Client: This site mixes acidic side chains and small polar groups with a few exposed hydrophobic ones. How can a binder cover the greasy parts while satisfying the polar ones? The target is a DUF4352 domain-containing protein from Streptomyces, and the binder is an 85-residue minibinder.

Target: MFGLDDTVTYRNEVAVSLSKFTRGRSSSTAAPENTPYLKFTVRVENGGTSTVDTTALSVNCAYGEDGKEGELVIDSERGLKGSPSTRLLAGRSLAVTWACAVPESEKTVQIEVSPDFETETAIFTGDVK

Starting binder: SSYYKYEAYLVSDGIFYLAELLIGERRPRLLVNHYKYDGEYKKIWEKLYDFTNLTREEILEKGIEKIAEKFKMNPEIIELKEVPN

Backbone model:
Amino acid sequence: MFGLDDTVTYRNEVAVSLSKFTRGRSSSTAAPENTPYLKFTVRVENGGTSTVDTTALSVNCAYGEDGKEGELVIDSERGLKGSPSTRLLAGRSLAVTWACAVPESEKTVQIEVSPDFETETAIFTGDVK
Amino acid sequence: SSYYKYEAYLVSDGIFYLAELLIGERRPRLLVNHYKYDGEYKKIWEKLYDFTNLTREEILEKGIEKIAEKFKMNPEIIELKEVPN
């Protein structure tokens, strides 16, 4: 388990980190619509020798003391699209903007990131403003 | 590829959906993606599940249960097709 500002580096030299936490509300055309969200950047650095299939990148969010699920927010008007459409070549990095439904009053979050389908899940936890 | 991929095309309340299941070849994990048709299929949901000691068939059955629960339908009518990845 890692803090929200930690970097997780795997044995194959892939590294995952989170940044740029902000809050917003999804548009009337979003899934889910008109919903408070937490937005953040997922950065994946491929320091290894093989391509990482980041088209299979996934993020699960939970919030509060009961670990309630924060579902993915898809909102094209706000550029929120989920998983990237590209793969990550050796020696390259990518940044993906992700958003999860989190009520405005909830500050404690758990964010679970899998950079591809082969890589074990990294668990980040902490408080956001 | 590191996973098996399955698709089911669904209709719920007159809306077309696509359920996509990815099942790990080596890791007993399931990624569930749902898409809603609106001129094209657009992602509206995803969730990753990690399991212990489940076979591919057991994970597939859990995926069918997740689809049935999400769309409030009989799991027996869900027709998954394995697709290339």
């Amino acid at each position: 388990m890692f803090g929200l500002d930690d970097t997780v580096t795997y044995r194959n030299e892939v590294a995952v980190s989170l940044s740029k936490f902000t809050r917003g509300r999804s548009s009337s055309t979003a899934a889910p619509e008109n919903t408070p969200y937490l937005k953040f950047t997922v950065r994946v650095e491929n320091g290894g020798t093989s391509t990482v299939d980041t088209t299979a990148l996934s993020v699960n969010c939970a919030y509060g003391e009961d670990g309630k699920e924060g579902e993915l927010v898809i909102d094209s008007e706000r550029g929120l699209k989920g998983s990237p459409s590209t793969r990550l070549l050796a020696g390259r990095s990518l940044a993906v903007t992700w958003a999860c439904a989190v009520p405005e009053s909830e500050k404690t979050v758990q964010i679970e990131v899998s950079p591809d389908f082969e890589t074990e899940t990294a668990i980040f936890t902490g408080d956001v403003k | 590829s590191s996973y098996y991929k399955y698709e089911a095309y669904l209709v719920s309340d007159g809306i077309f959906y696509l359920a996509e299941l990815l099942i790990g070849e080596r890791r007993p994990r399931l990624l569930v993606n749902h898409y809603k048709y609106d001129g094209e299929y657009k992602k509206i949901w995803e969730k990753l599940y990690d399991f212990t000691n489940l076979t591919r068939e057991e994970i597939l059955e859990k995926g069918i249960e997740k689809i049935a629960e999400k769309f409030k339908m009989n799991p027996e009518i869900i027709e998954l097709k394995e697709v290339p990845n």

Consultant: Every structure and outcome here is computed, and none is measured. In the starting model, the binder's fourth strand makes a backbone hydrogen bond to target N60, while several binder side chains gather around target F117.

Client: Binder L30 grazes target F117, and binder I44 rests against target A31. After L30→E/I44→V, how well does it bind?

Consultant: Probably far less well than the start, and the model cannot place it confidently. Adding charge near an aromatic ring or shortening a hydrophobic contact could each be responsible.

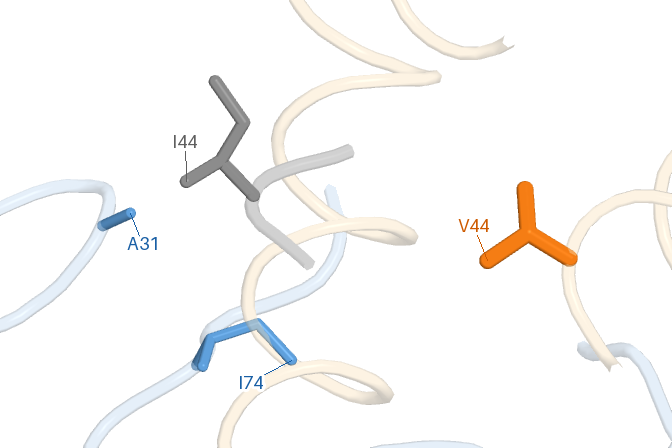
Binder I44→V, laid onto the earlier pose near target A31 and I74, with the old side chain gray, the new one orange and target residues blue. The close-ups each come from a single predicted structure, whose polar contacts are dashed; a bond that most other predictions lack is treated as absent in the text.

Client: Binder L22 touches target F117, and binder E46 lies against target L72 and W98. Is L22→V/E46→Y an improvement?

Consultant: No, it is predicted to be a large step backward, with no reliable pose. Valine may fall short of F117, or tyrosine may crowd its neighbours.

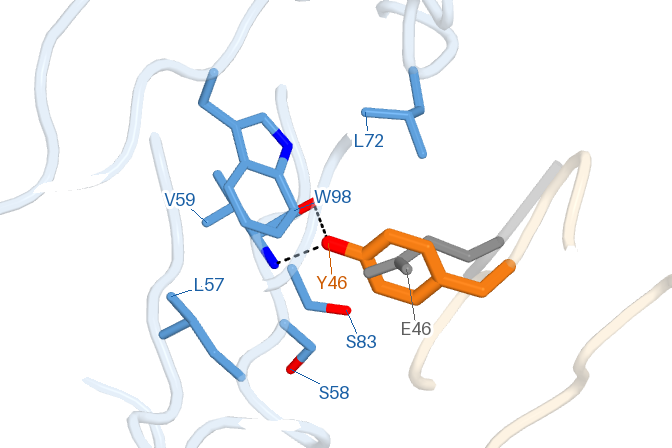
Binder E46→Y near target L72, S83 and W98.

Client: Binder L48 touches target S58 and makes that backbone bond to N60. Suppose L48→F is introduced?

Consultant: Binding would likely improve. Phenylalanine keeps both contacts and reaches target S114 and F117, although binder R27 leaves target E120. The larger ring probably fills space beside F117. This becomes the running best.

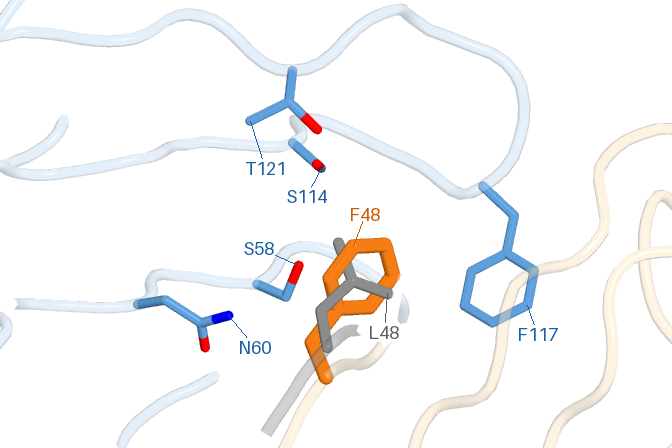
Binder L48→F among target S58, N60, S114 and F117.

Client: Binder N85, the last residue, just brushes target R87. Is N85→H favourable?

Consultant: It is predicted to be neutral, so it is not kept. Histidine finds no lasting partner, and contacts elsewhere come and go. A chain end is probably too loose to matter much.

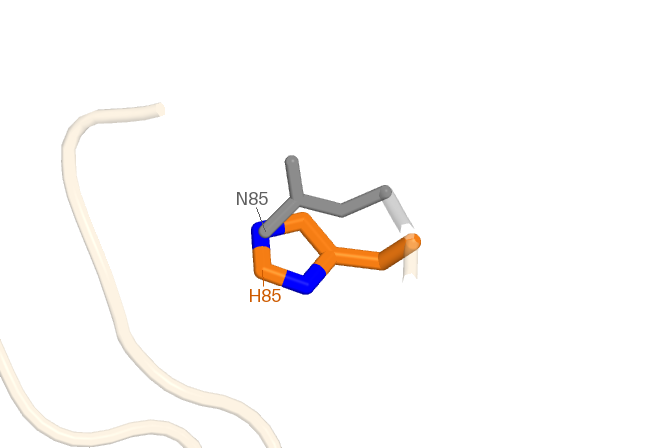
Binder N85→H, with no target residue close enough to draw.

Client: Binder K47 forms a salt bridge with target E69. Would K47→E strengthen the grip?

Consultant: No, the predicted grip weakens sharply and the pose becomes uncertain. The likely cause is that an attractive charge pair turns into two acids facing each other.

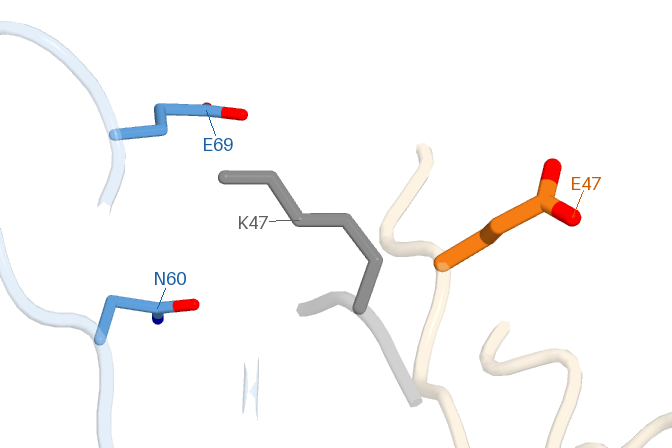
Binder K47→E near target N60 and E69.

Client: Binder R29 lies against target F117 and hydrogen-bonds to the backbone of F117 and T119. How does R29→G bind?

Consultant: Probably less well than the running best. Glycine hardly reaches F117, binder L31 loses that ring, and binder F48 loses target S114. Removing the side chain removes its hydrogen bonds and seems to loosen the neighbours.

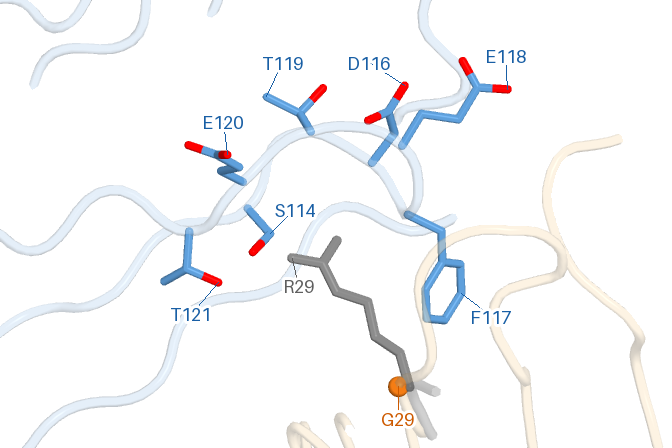
Binder R29→G beside target F117 and T119.

Client: Binder L22 touches target F117, while binder W45 only skims target E71 and I74. Does L22→Y/W45→Y beat the running best?

Consultant: No, it is predicted to fall far behind, without a dependable pose. Tyrosine may be too bulky at 22, or the tryptophan may support the binder's fold. Neither edit is isolated.

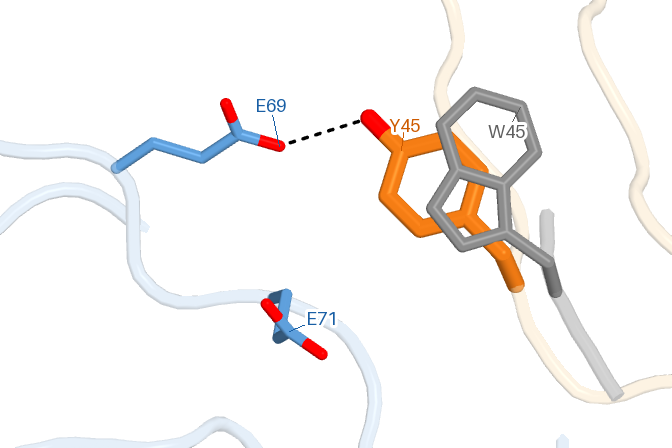
Binder W45→Y near target E69 and E71.

Client: Back to binder R29, with its hold on target F117 and the backbone there. What would R29→H do?

Consultant: Binding would probably weaken greatly. Histidine still touches F117, and binder W45 gains target E71, but the backbone bonds disappear. Touching the ring seems insufficient, though the contacts don't explain why histidine fares worse than glycine.

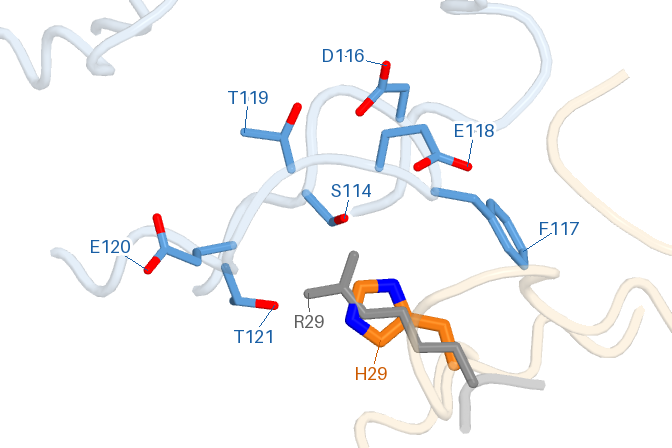
Binder R29→H beside target D116, F117 and T119.

Client: Binder F48 contacts target S58, S114 and F117, and its backbone bonds to N60. Is F48→E a favourable change?

Consultant: It is predicted to be strongly unfavourable, and no convincing complex emerges. A carboxylate is probably costly to bury where leucine or phenylalanine can sit.

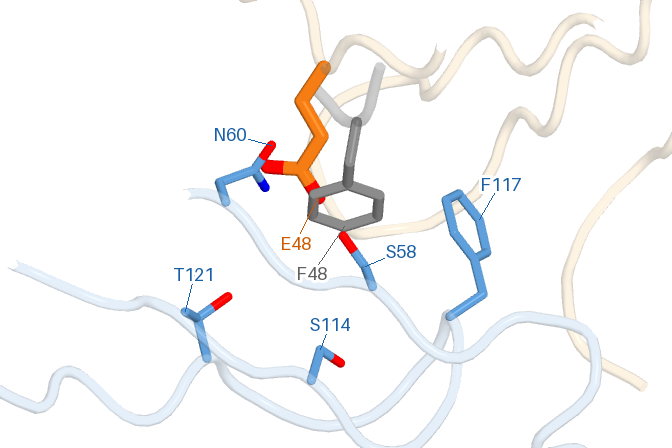
Binder F48→E among target S58, S114 and F117.

Client: Would K47→N/F48→L tighten the grip? Those binder residues supply the bridge to target E69 and the ring beside target F117.

Consultant: No, predicted binding is far weaker, with no settled pose. Leucine at 48 is compatible with the starting pose, so losing the positive charge probably adds to the cost of losing the ring.

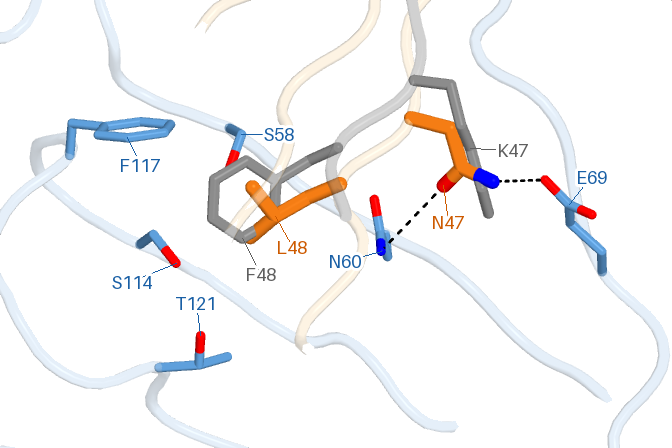
Binder K47→N/F48→L near target E69, S58 and F117.

Client: How well does R29→N bind, replacing the binder arginine that bonds to the backbone of target F117 and T119?

Consultant: Probably about as well as the running best, which stays. Asparagine keeps the ring contact and the F117 backbone bond but loses T119. Binder R27 trades its bond to target E118 for contact with E120. Glycine and histidine both lack the F117 bond, suggesting that it matters more than charge.

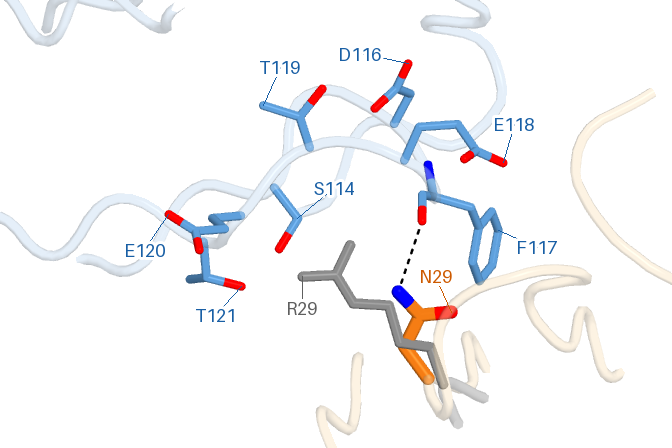
Binder R29→N beside target F117 and T119.

Client: In the running best, binder D50 hardly reaches target T121, and binder N53 has no stable partner. Is D50→E/N53→G an improvement?

Consultant: Yes, a predicted improvement, and both edits carry forward. Glutamate hydrogen-bonds to T121, plausibly through its extra reach. Glycine stays clear of the target but may ease its loop, so the credit cannot be assigned.

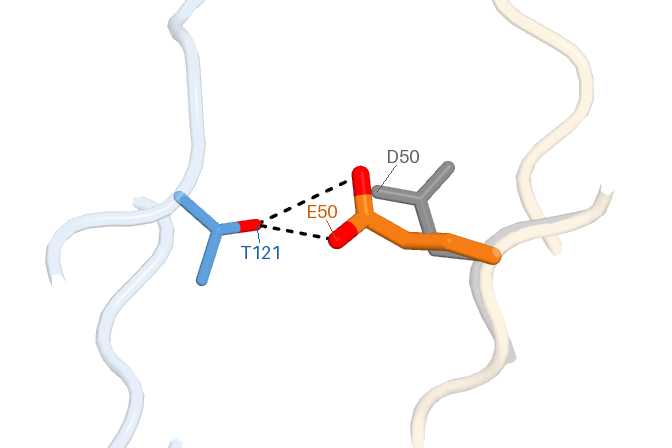
Binder D50→E beside target T121.

Client: Binder R26 forms a salt bridge with target E118. What happens with R26→K?

Consultant: Binding would probably weaken. Lysine keeps the charge but only grazes E118. Arginine's longer reach and broad guanidinium group likely suit this carboxylate better.

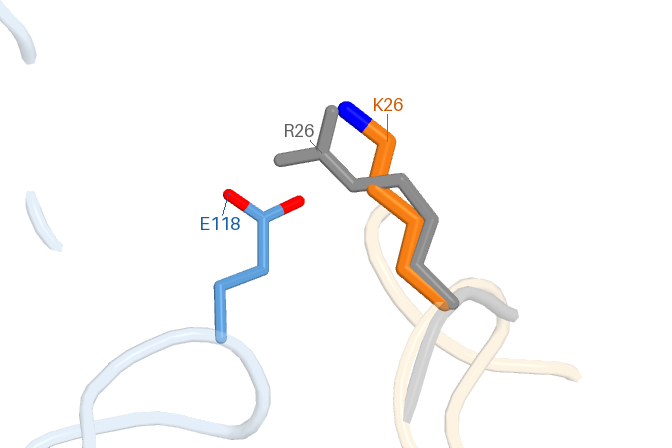
Binder R26→K near target E118.

Client: Binder F48 sits against target S58, S114 and F117, and binder E50 bonds to target T121. Is F48→L/E50→R favourable?

Consultant: No, it is predicted to be very unfavourable. Arginine still bonds to T121, but leucine keeps only its backbone bond to N60. Despite new polar contacts elsewhere, binder Y3 leaves target A56 and binder R29 loses T121. Poorer packing at 48 probably contributes, though arginine may share the blame.

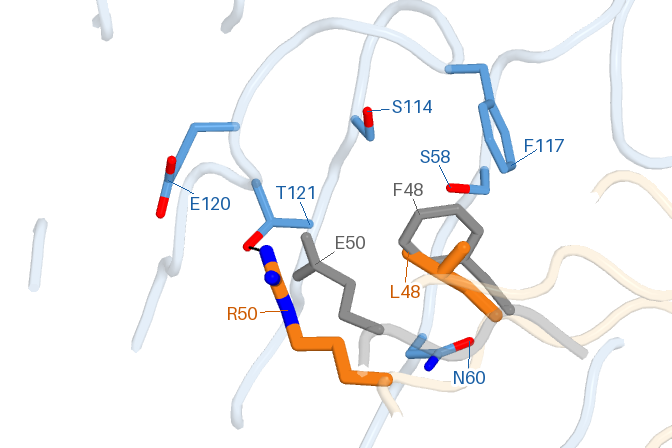
Binder F48→L/E50→R near target S58, F117 and T121.

Client: Binder K70, in the helix, has no consistent target contact. Would K70→H strengthen binding?

Consultant: No, predicted binding stays roughly where it is, and the edit is dropped. Histidine finds no partner either, and binder E46 slips off target W98 at no evident cost.

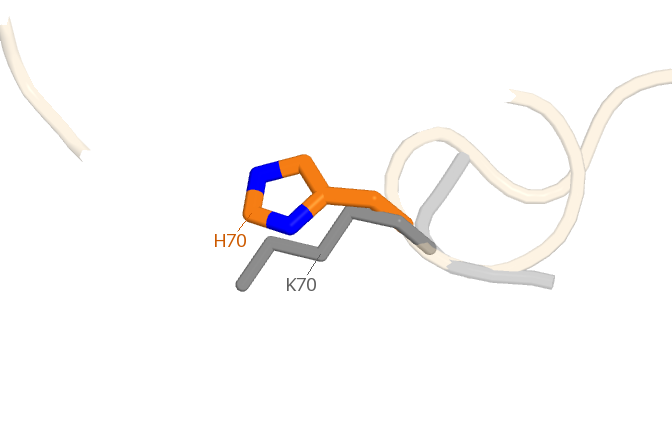
Binder K70→H, with no target residue close enough to draw.

Client: Binder H34, in the third strand, also lacks a steady target contact. After H34→L, how well does it bind?

Consultant: Probably far better, and the edit is kept. Leucine has no steady target contact either, but binder L31 gains target A56, and binder K43 and E46 bond to the backbone of target K81 and S83, respectively. Binder K47 packs less against target E69 but keeps the salt bridge. Leucine may improve the binder's own packing and so position its strands, though the contacts cannot establish that.

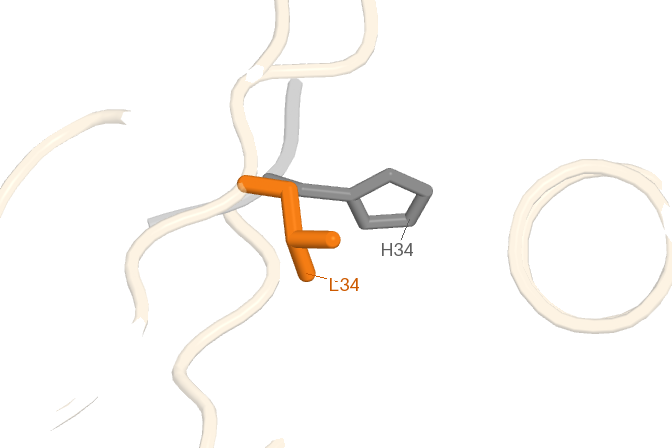
Binder H34→L, with no target residue close enough to draw.

Client: Which design is best overall?

Consultant: The one carrying H34→L/L48→F/D50→E/N53→G. It is predicted to bind far better than the start, with a confidently modelled interface.

Final binder: SSYYKYEAYLVSDGIFYLAELLIGERRPRLLVNLYKYDGEYKKIWEKFYEFTGLTREEILEKGIEKIAEKFKMNPEIIELKEVPN

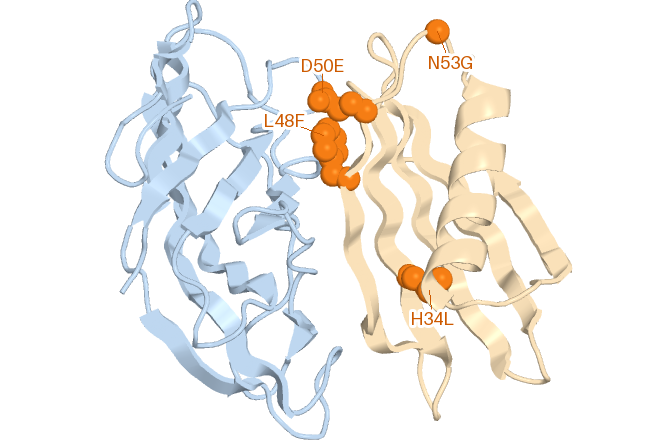
The final complex, with the target pale blue, the binder pale orange and side chains that differ from the start as orange spheres.

Client: So what does this target want from a binder?

Consultant: The predictions favor surrounding target F117 with binder Y3, L22, L31 and especially phenylalanine at 48, whose backbone bonds to target N60. They favor a side chain at binder 29 that can hydrogen-bond to the F117 backbone, either arginine or asparagine. The target's acids suit positive partners: binder R26 for E118 and binder K47 for E69.

Behind the interface, the models favor leucine at binder 34. They also favor glutamate at 50, facing target T121, with glycine at 53, though only as a pair. They argue against acids at 47 or 48, glycine or histidine at 29, and lysine at 26. Changes at 22, 30 and 44 to 46 deserve caution, but appear only in paired edits.